The target is an LRAT domain-containing protein from bdelloid rotifers. Its binding site combines a largely hydrophobic helical face, neighbouring strands rich in aromatic residues, and a positively charged loop.

Target sequence: MSFHRTLHDIFLECIGYLAATLALFGIRASNNEFNGRAIHRHRYTDLLQDDMIITQFYKYETLIKHNFVVFQTGSGHIFKVHLIANVEPKHYSPMYVKIVPTYWRPGRRRIRSSNKTGRDLKRFVNAEIRRFGNYEVGFNDCRHFANAVAAFLAS

The starting design is a three-helix minibinder of 66 residues: MTKKEKLILLKVLDALQYAADEKPGNEELKARKDKVLSVLEEYFGFDRDKYDTYQDAYEDFKKEED

A model of the two together, with the target as the first chain:
Amino acid sequence: MSFHRTLHDIFLECIGYLAATLALFGIRASNNEFNGRAIHRHRYTDLLQDDMIITQFYKYETLIKHNFVVFQTGSGHIFKVHLIANVEPKHYSPMYVKIVPTYWRPGRRRIRSSNKTGRDLKRFVNAEIRRFGNYEVGFNDCRHFANAVAAFLAS
Amino acid sequence: MTKKEKLILLKVLDALQYAADEKPGNEELKARKDKVLSVLEEYFGFDRDKYDTYQDAYEDFKKEED
Repeated sequence: MSFHRTLHDIFLECIGYLAATLALFGIRASNNEFNGRAIHRHRYTDLLQDDMIITQFYKYETLIKHNFVVFQTGSGHIFKVHLIANVEPKHYSPMYVKIVPTYWRPGRRRIRSSNKTGRDLKRFVNAEIRRFGNYEVGFNDCRHFANAVAAFLAS
Repeated sequence: MTKKEKLILLKVLDALQYAADEKPGNEELKARKDKVLSVLEEYFGFDRDKYDTYQDAYEDFKKEED
């Protein structure tokens, strides 16, 4: 017996992918369930060396409202920096700030220049984690963190 | 399929691309991302190369209400 999938069936399958993806990452910026969680530093990637010059950056907002900054160094390395929940959140799990390599490229539309170093960024992010306080939707969330980083890189 | 469905699939694609970037060794996430992209290209005429980001595509598709 041969089965032919309708476009409707394909659409429902694709919608199912969204639910599974969101469950996996807990990546929504406006999730009240994360309110009050402490914000910790995740170990930053060793690939971002202190003396690297950050030359370009772009703040992304995904269609599911997660905000992060993508930046590129003069040597061509591309990273993202963001505030995110643990991949497998548990009762009282902290929120993390991460700096990691990424396949995202700075978007041409809103690319901005920078002259900060890897050291400057790490120092700013560490200080911002201390200043930012606990996670709070609408006040201290992924969008506010990404905005602070973008403002720093542009300064 | 409607404009609303096209916009929903763009959200799915964007989320899958983000998840695949967070877990680059996860072949299932890559396959799901590619599947949703293929559906948008094949059934909705989506031209991925026209847009810098999926957010740009989403805003453009919203203008097609007329």

Binder helices 1 and 2 cover the target's helical face, from Leu7 to Phe25. Helix 1 also reaches the strands, while helix 3 lies near target Leu63 and Arg109. Every structure here, and every gain, loss or lack of change, is computed rather than measured. Each mutant is made from, and compared with, the reference, meaning the best binder design so far.

The first mutant swaps glutamate 5 to aspartate and aspartate 14 to lysine. In helix 1, Glu5 rests on target Phe11, while Asp14 touches target Thr62 and hydrogen-bonds to the Leu63 backbone. The mutant is predicted to bind worse. It cannot be placed reliably on the target; losing that hydrogen bond is one possible cause.

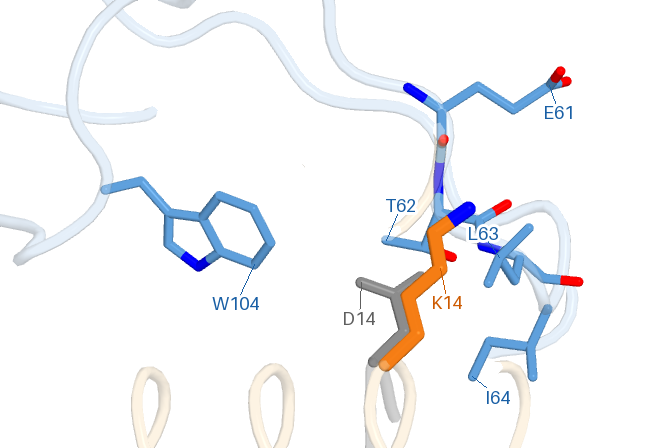
Aspartate 14 to lysine, overlaid on the earlier pose, with the old side chain gray, the new one orange, and target residues including Thr62 and Leu63 blue. The close-ups each come from a single predicted structure, whose polar contacts are dashed; the text follows the consensus of the predictions, so the two can differ.

Lysine 35 to phenylalanine alters a helix 2 residue that lies against target Tyr17, near the like charge of target Arg5. Predicted binding is about the same. The ring meets target Ile10, Glu13, Cys14 and Tyr17, but binder Lys23 leaves target Phe25, perhaps offsetting the gain.

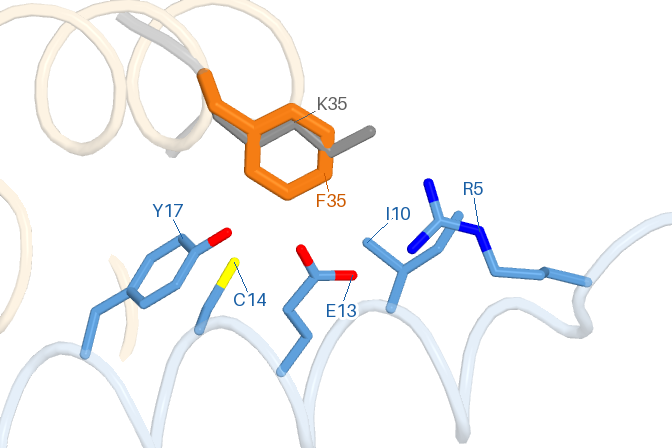
Lysine 35 to phenylalanine, with target Arg5, Ile10, Glu13, Cys14 and Tyr17.

Isoleucine 8 to serine comes with glutamine 17 to lysine, both in helix 1. The isoleucine touches target Phe11, and the glutamine has no steady partner. The modelled interaction hardly changes. Neither new residue holds a contact, though new bonds from binder helix 3 to target Arg108 may compensate.

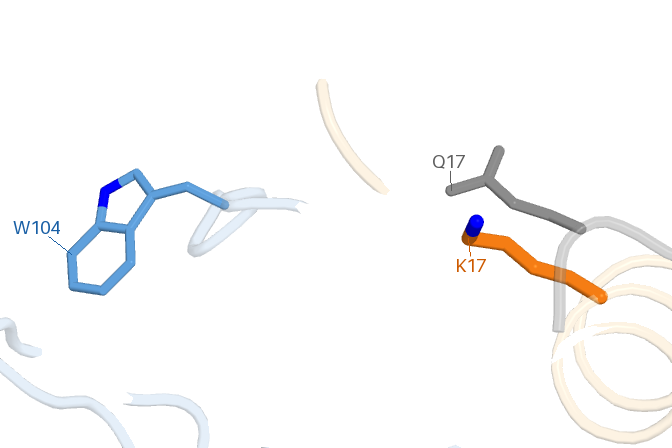
Glutamine 17 to lysine, with target Trp104.

Lysine 23 to tyrosine changes the loop after helix 1, where the lysine leans on target Phe25. This swap is predicted to boost binding, and the mutant becomes the reference. The tyrosine covers both target Leu24 and Phe25, a hydrophobic patch that probably suits a ring better than a flexible, charged chain.

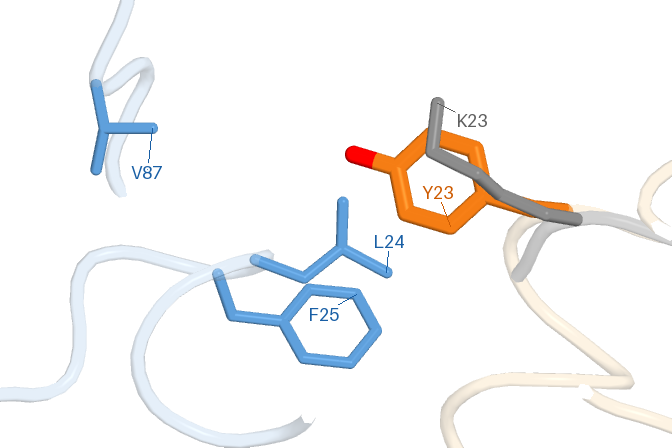
Lysine 23 to tyrosine, with target Leu24, Phe25 and Val87.

Phenylalanine 44 to alanine trims a helix 2 residue with no lasting target contact. By the model, this mutant is far less likely to bind. No dependable bound arrangement emerges, and interface contacts do not explain why; the ring may support the binder's own fold in this sequence.

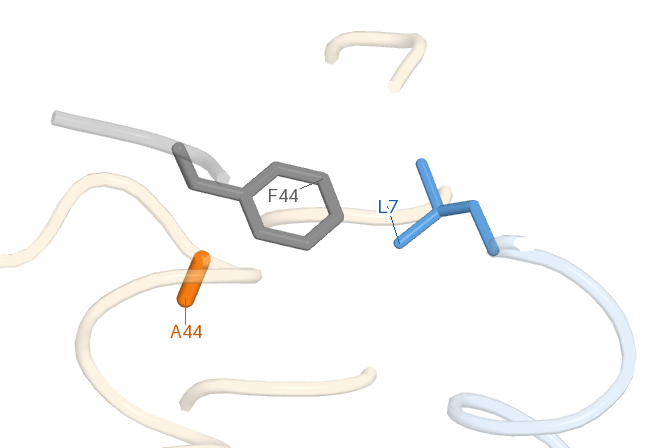
Phenylalanine 44 to alanine, overlaid on the earlier pose, with target Leu7.

Also in helix 2, leucine 29 to methionine and arginine 32 to serine replace residues touching target Leu24 and Tyr17, respectively. The modelled interaction gets weaker, and the binder's position becomes uncertain. Serine may be too short to cover the target tyrosine, although either swap could be responsible.

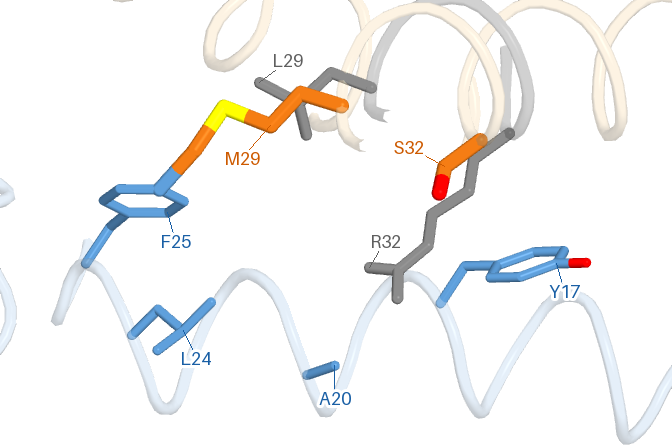
Leucine 29 to methionine and arginine 32 to serine, with target Tyr17 and Leu24.

Valine 12 to alanine is paired with lysine 35 to phenylalanine. The valine touches target Cys14 and Leu18; the lysine now forms a salt bridge with target Glu13, still near Arg5. The mutant is predicted to bind better, and both swaps are kept. Binder Ala12 only grazes its partners, while Phe35 spans target Ile10, Glu13, Cys14 and Tyr17. Since the ring alone was neutral earlier, alanine may give it room to settle, though the reference has also gained Tyr23 in between.

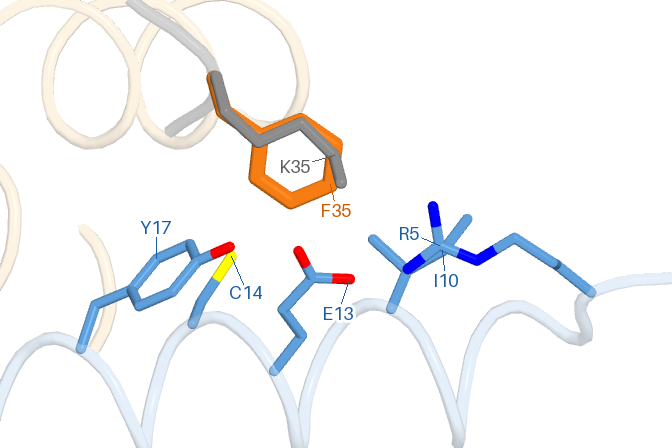
Lysine 35 to phenylalanine, with target Ile10, Glu13, Cys14 and Tyr17.

The next mutant combines tyrosine 18 to leucine, arginine 32 to glycine and aspartate 52 to glutamate. The tyrosine sits among target Phe25, His66, Phe68, His82 and Trp104, hydrogen-bonding to His66. The arginine covers target Tyr17, and the aspartate bonds to the backbone of target Arg108 and Arg109. Together the swaps are predicted to diminish binding. Leucine loses the hydrogen bond and some ring contacts, and glycine scarcely reaches target Tyr17. These losses apparently outweigh the glutamate's new salt bridge to target Arg109.

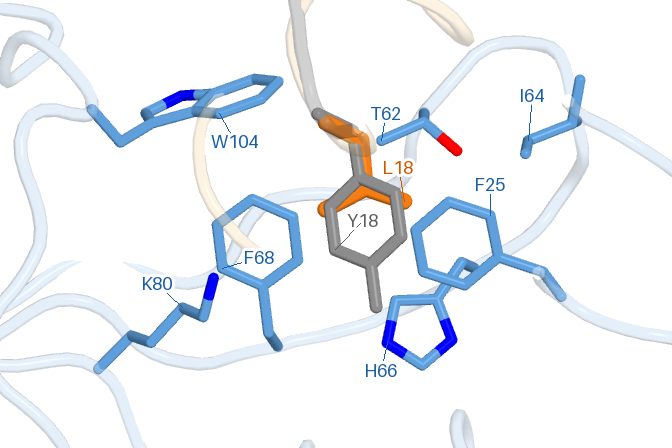
Tyrosine 18 to leucine, with target Phe25, His66, Phe68 and Trp104.

Leucine 9 to methionine, tyrosine 23 to aspartate and valine 39 to isoleucine all face the target's helical surface. There the leucine touches Phe11 and Cys14, the tyrosine Leu24 and Phe25, and the valine Ile10. The modelled interaction gets much weaker. Methionine keeps only target Cys14, aspartate has no steady partner, and isoleucine retains target Ile10. Reduced hydrophobic coverage is a likely cause.

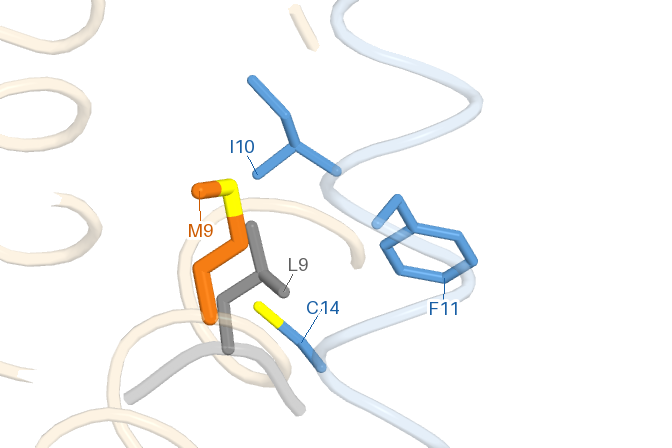
Leucine 9 to methionine, with target Ile10, Phe11 and Cys14.

Isoleucine 8 to methionine and tyrosine 18 to lysine replace the contacts with target Phe11 and the aromatic pocket around target His66. This mutant is predicted to bind far worse and has no reliable placement. Burying a charge where the tyrosine ring sat is plausibly costly.

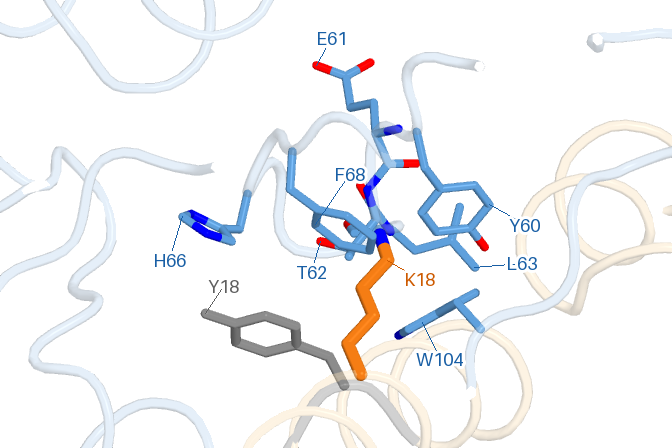
Tyrosine 18 to lysine, overlaid on the earlier pose, with target His66, Phe68 and Trp104.

Isoleucine 8 to methionine returns with lysine 11 to isoleucine and glutamine 17 to alanine. The original isoleucine touches target Phe11, the lysine target Leu18, Leu63 and Ile64, and the glutamine target Trp104. The modelled interaction gets stronger, so all three enter the reference. Binder Met8 extends to target Ile15 as well as Phe11, binder Ile11 sits between target Leu18 and Leu63, and the alanine just brushes target Trp104. Better hydrophobic matching probably helps, but no single swap can be credited.

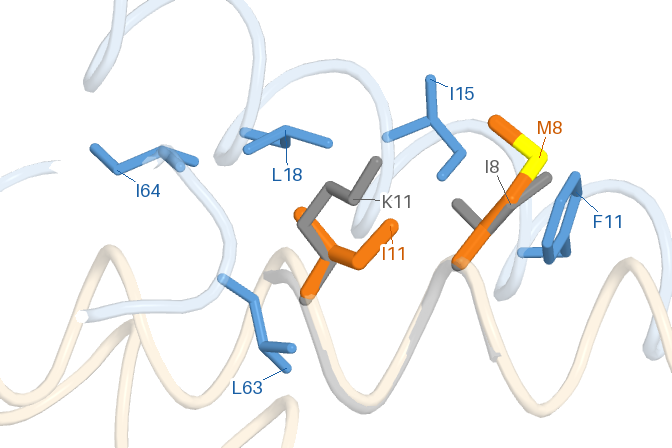
Lysine 11 to isoleucine and isoleucine 8 to methionine, with target Phe11, Ile15, Leu18 and Leu63.

Arginine 32 to tyrosine, on its own, changes a residue lying against target Tyr17. The model makes binding much less likely. The new ring keeps that contact, but binder Ile11 loses target Leu18, and binder Tyr18 and Ala19 lose target Phe25. Despite some new packing nearby, this suggests an unfavorable shift of helix 1.

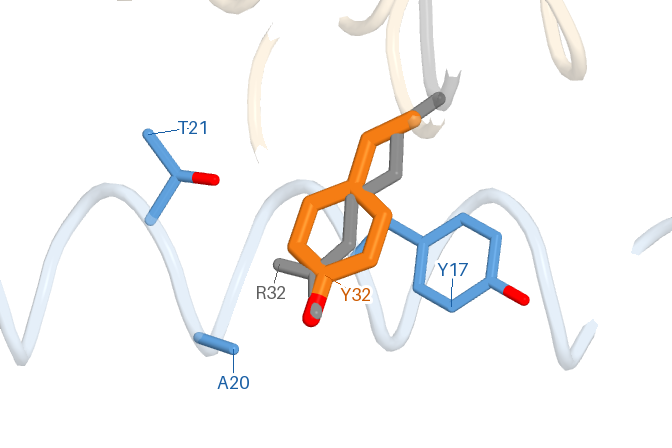
Arginine 32 to tyrosine, with target Tyr17, Ala20 and Thr21.

Glutamate 5 to aspartate and glutamine 55 to phenylalanine affect contacts with target Phe11 and Leu63, respectively. Predicted binding stays level, and the reference stands. Both contacts survive, and the phenylalanine adds packing and a backbone hydrogen bond to target Tyr60, without evident benefit.

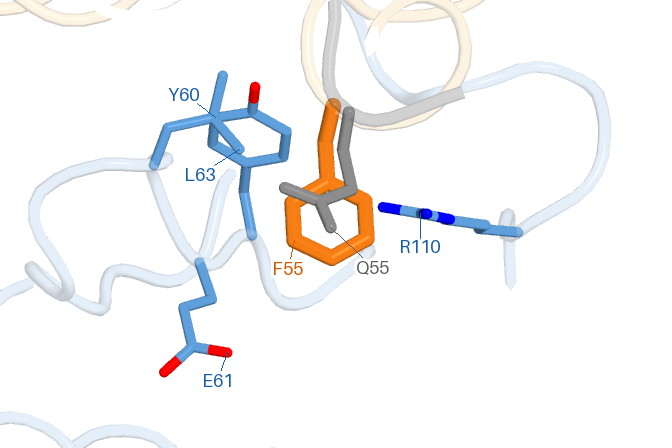
Glutamine 55 to phenylalanine, with target Tyr60, Glu61 and Leu63.

Another mutant carries tyrosine 18 to threonine, proline 24 to phenylalanine and valine 39 to tyrosine. Beforehand, the tyrosine fills the aromatic pocket, the proline skims target Tyr103, and the valine meets target Ile10 and Cys14. The swaps are predicted to diminish binding sharply, leaving no trustworthy pose. An underfilled pocket, an altered loop or crowding at binder position 39 could each contribute.

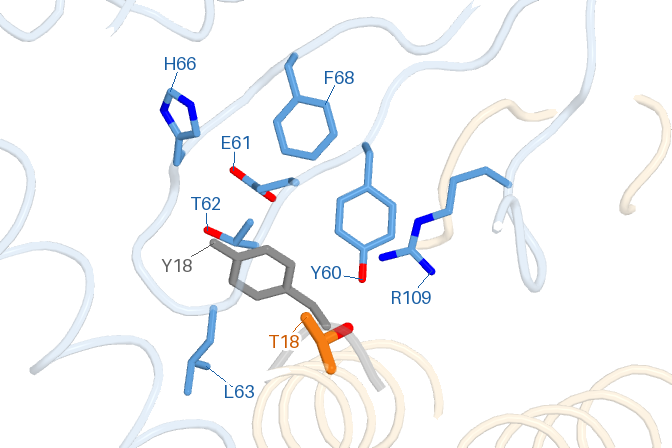
Tyrosine 18 to threonine, with target Thr62, His66 and Phe68.

Leucine 10 to isoleucine, phenylalanine 44 to alanine and glutamate 65 to alanine lie mostly outside the interface, with only the leucine grazing target Leu63. By the model, this mutant is more likely to bind, and it becomes the reference. The new residues add no contacts, though binder Tyr54 now meets target Trp104. The contacts do not explain the gain, or why Ala44 is tolerated here after faring so poorly alone.

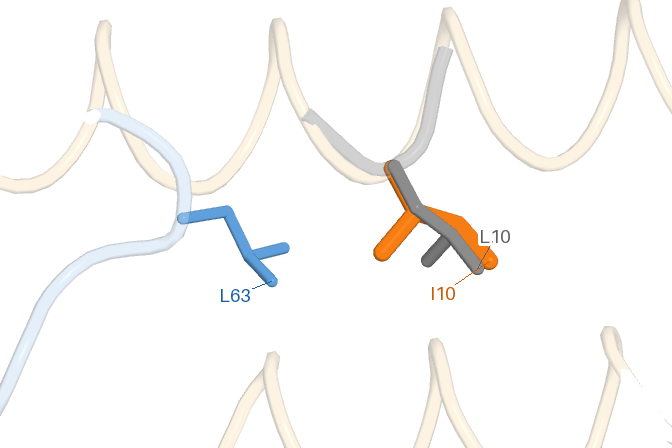
Leucine 10 to isoleucine, with target Leu63.

Arginine 32 to phenylalanine, valine 39 to phenylalanine and aspartate 56 to tryptophan come together. The arginine touches target Tyr17, the valine target Ile10 and Cys14, and the aspartate pairs with target Arg109. The modelled interaction gets far weaker, with no well-defined complex. The rings may crowd the interface, and tryptophan cannot supply the salt bridge.

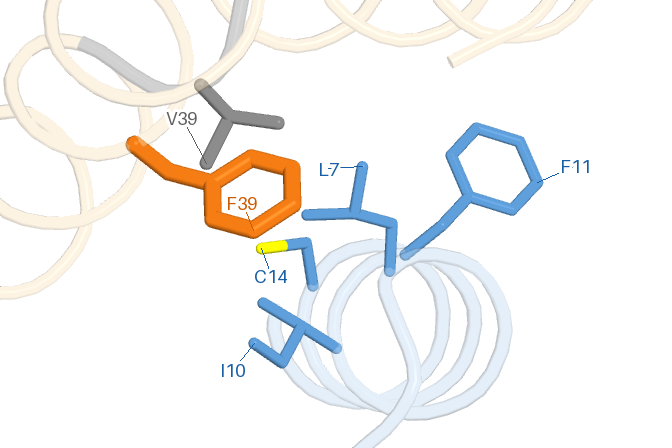
Valine 39 to phenylalanine, with target Leu7, Ile10, Phe11 and Cys14.

Isoleucine 10 to methionine and aspartate 56 to serine change a faint contact with target Leu63 and the salt bridge to target Arg109. The mutant is predicted to bind worse. Methionine remains peripheral and serine finds no steady partner, so the lost charge pair is the likelier cause, although binder Tyr54 also leaves target Trp104.

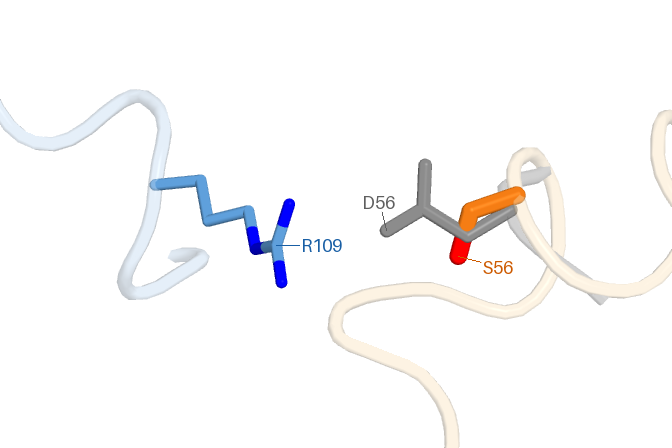
Aspartate 56 to serine, with target Arg109.

The best design is the reference carrying Met8, Ile10, Ile11, Ala12, Ala17, Tyr23, Phe35, Ala44 and Ala65. It is predicted to bind far better than the start, with a confidently modelled interface.

Its sequence: MTKKEKLMLIIALDALAYAADEYPGNEELKARKDFVLSVLEEYAGFDRDKYDTYQDAYEDFKKEAD

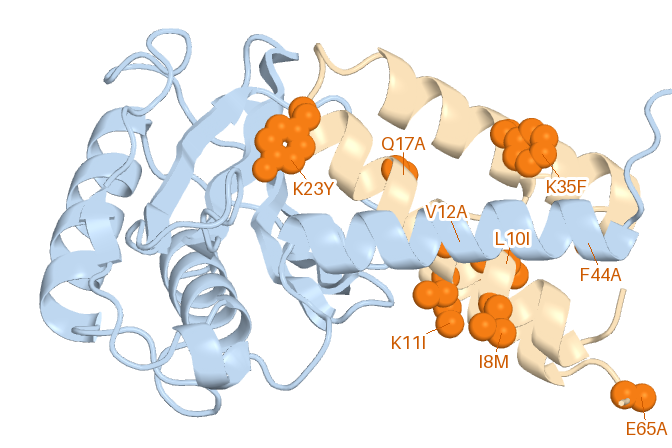
The whole final complex, with the target pale blue, the binder pale orange, and side chains that differ from the start as orange spheres.

The predictions favor well-fitted hydrophobic coverage of the target's helical face. In the binder, this means Met8, Leu9 and Ile11 along helix 1, a small residue at 12 together with a ring at 35, and tyrosine at 23 over target Leu24 and Phe25. They also favor keeping binder Tyr18 in the aromatic pocket, bonded to target His66, and binder Arg32 against target Tyr17. Acidic side chains appear to suit binder position 14, by the backbone of target Leu63, and position 56, opposite target Arg109.

The predictions argue against tyrosine at binder position 32. Replacing binder Tyr18, enlarging Val39, placing aspartate at 23 or removing the negative charge at 14 or 56 also looks unfavorable, although that evidence comes only from combined swaps. Extra contacts alone do not ensure better predicted binding, and even a position off the interface, such as binder 44, needs judging in the context of the whole sequence.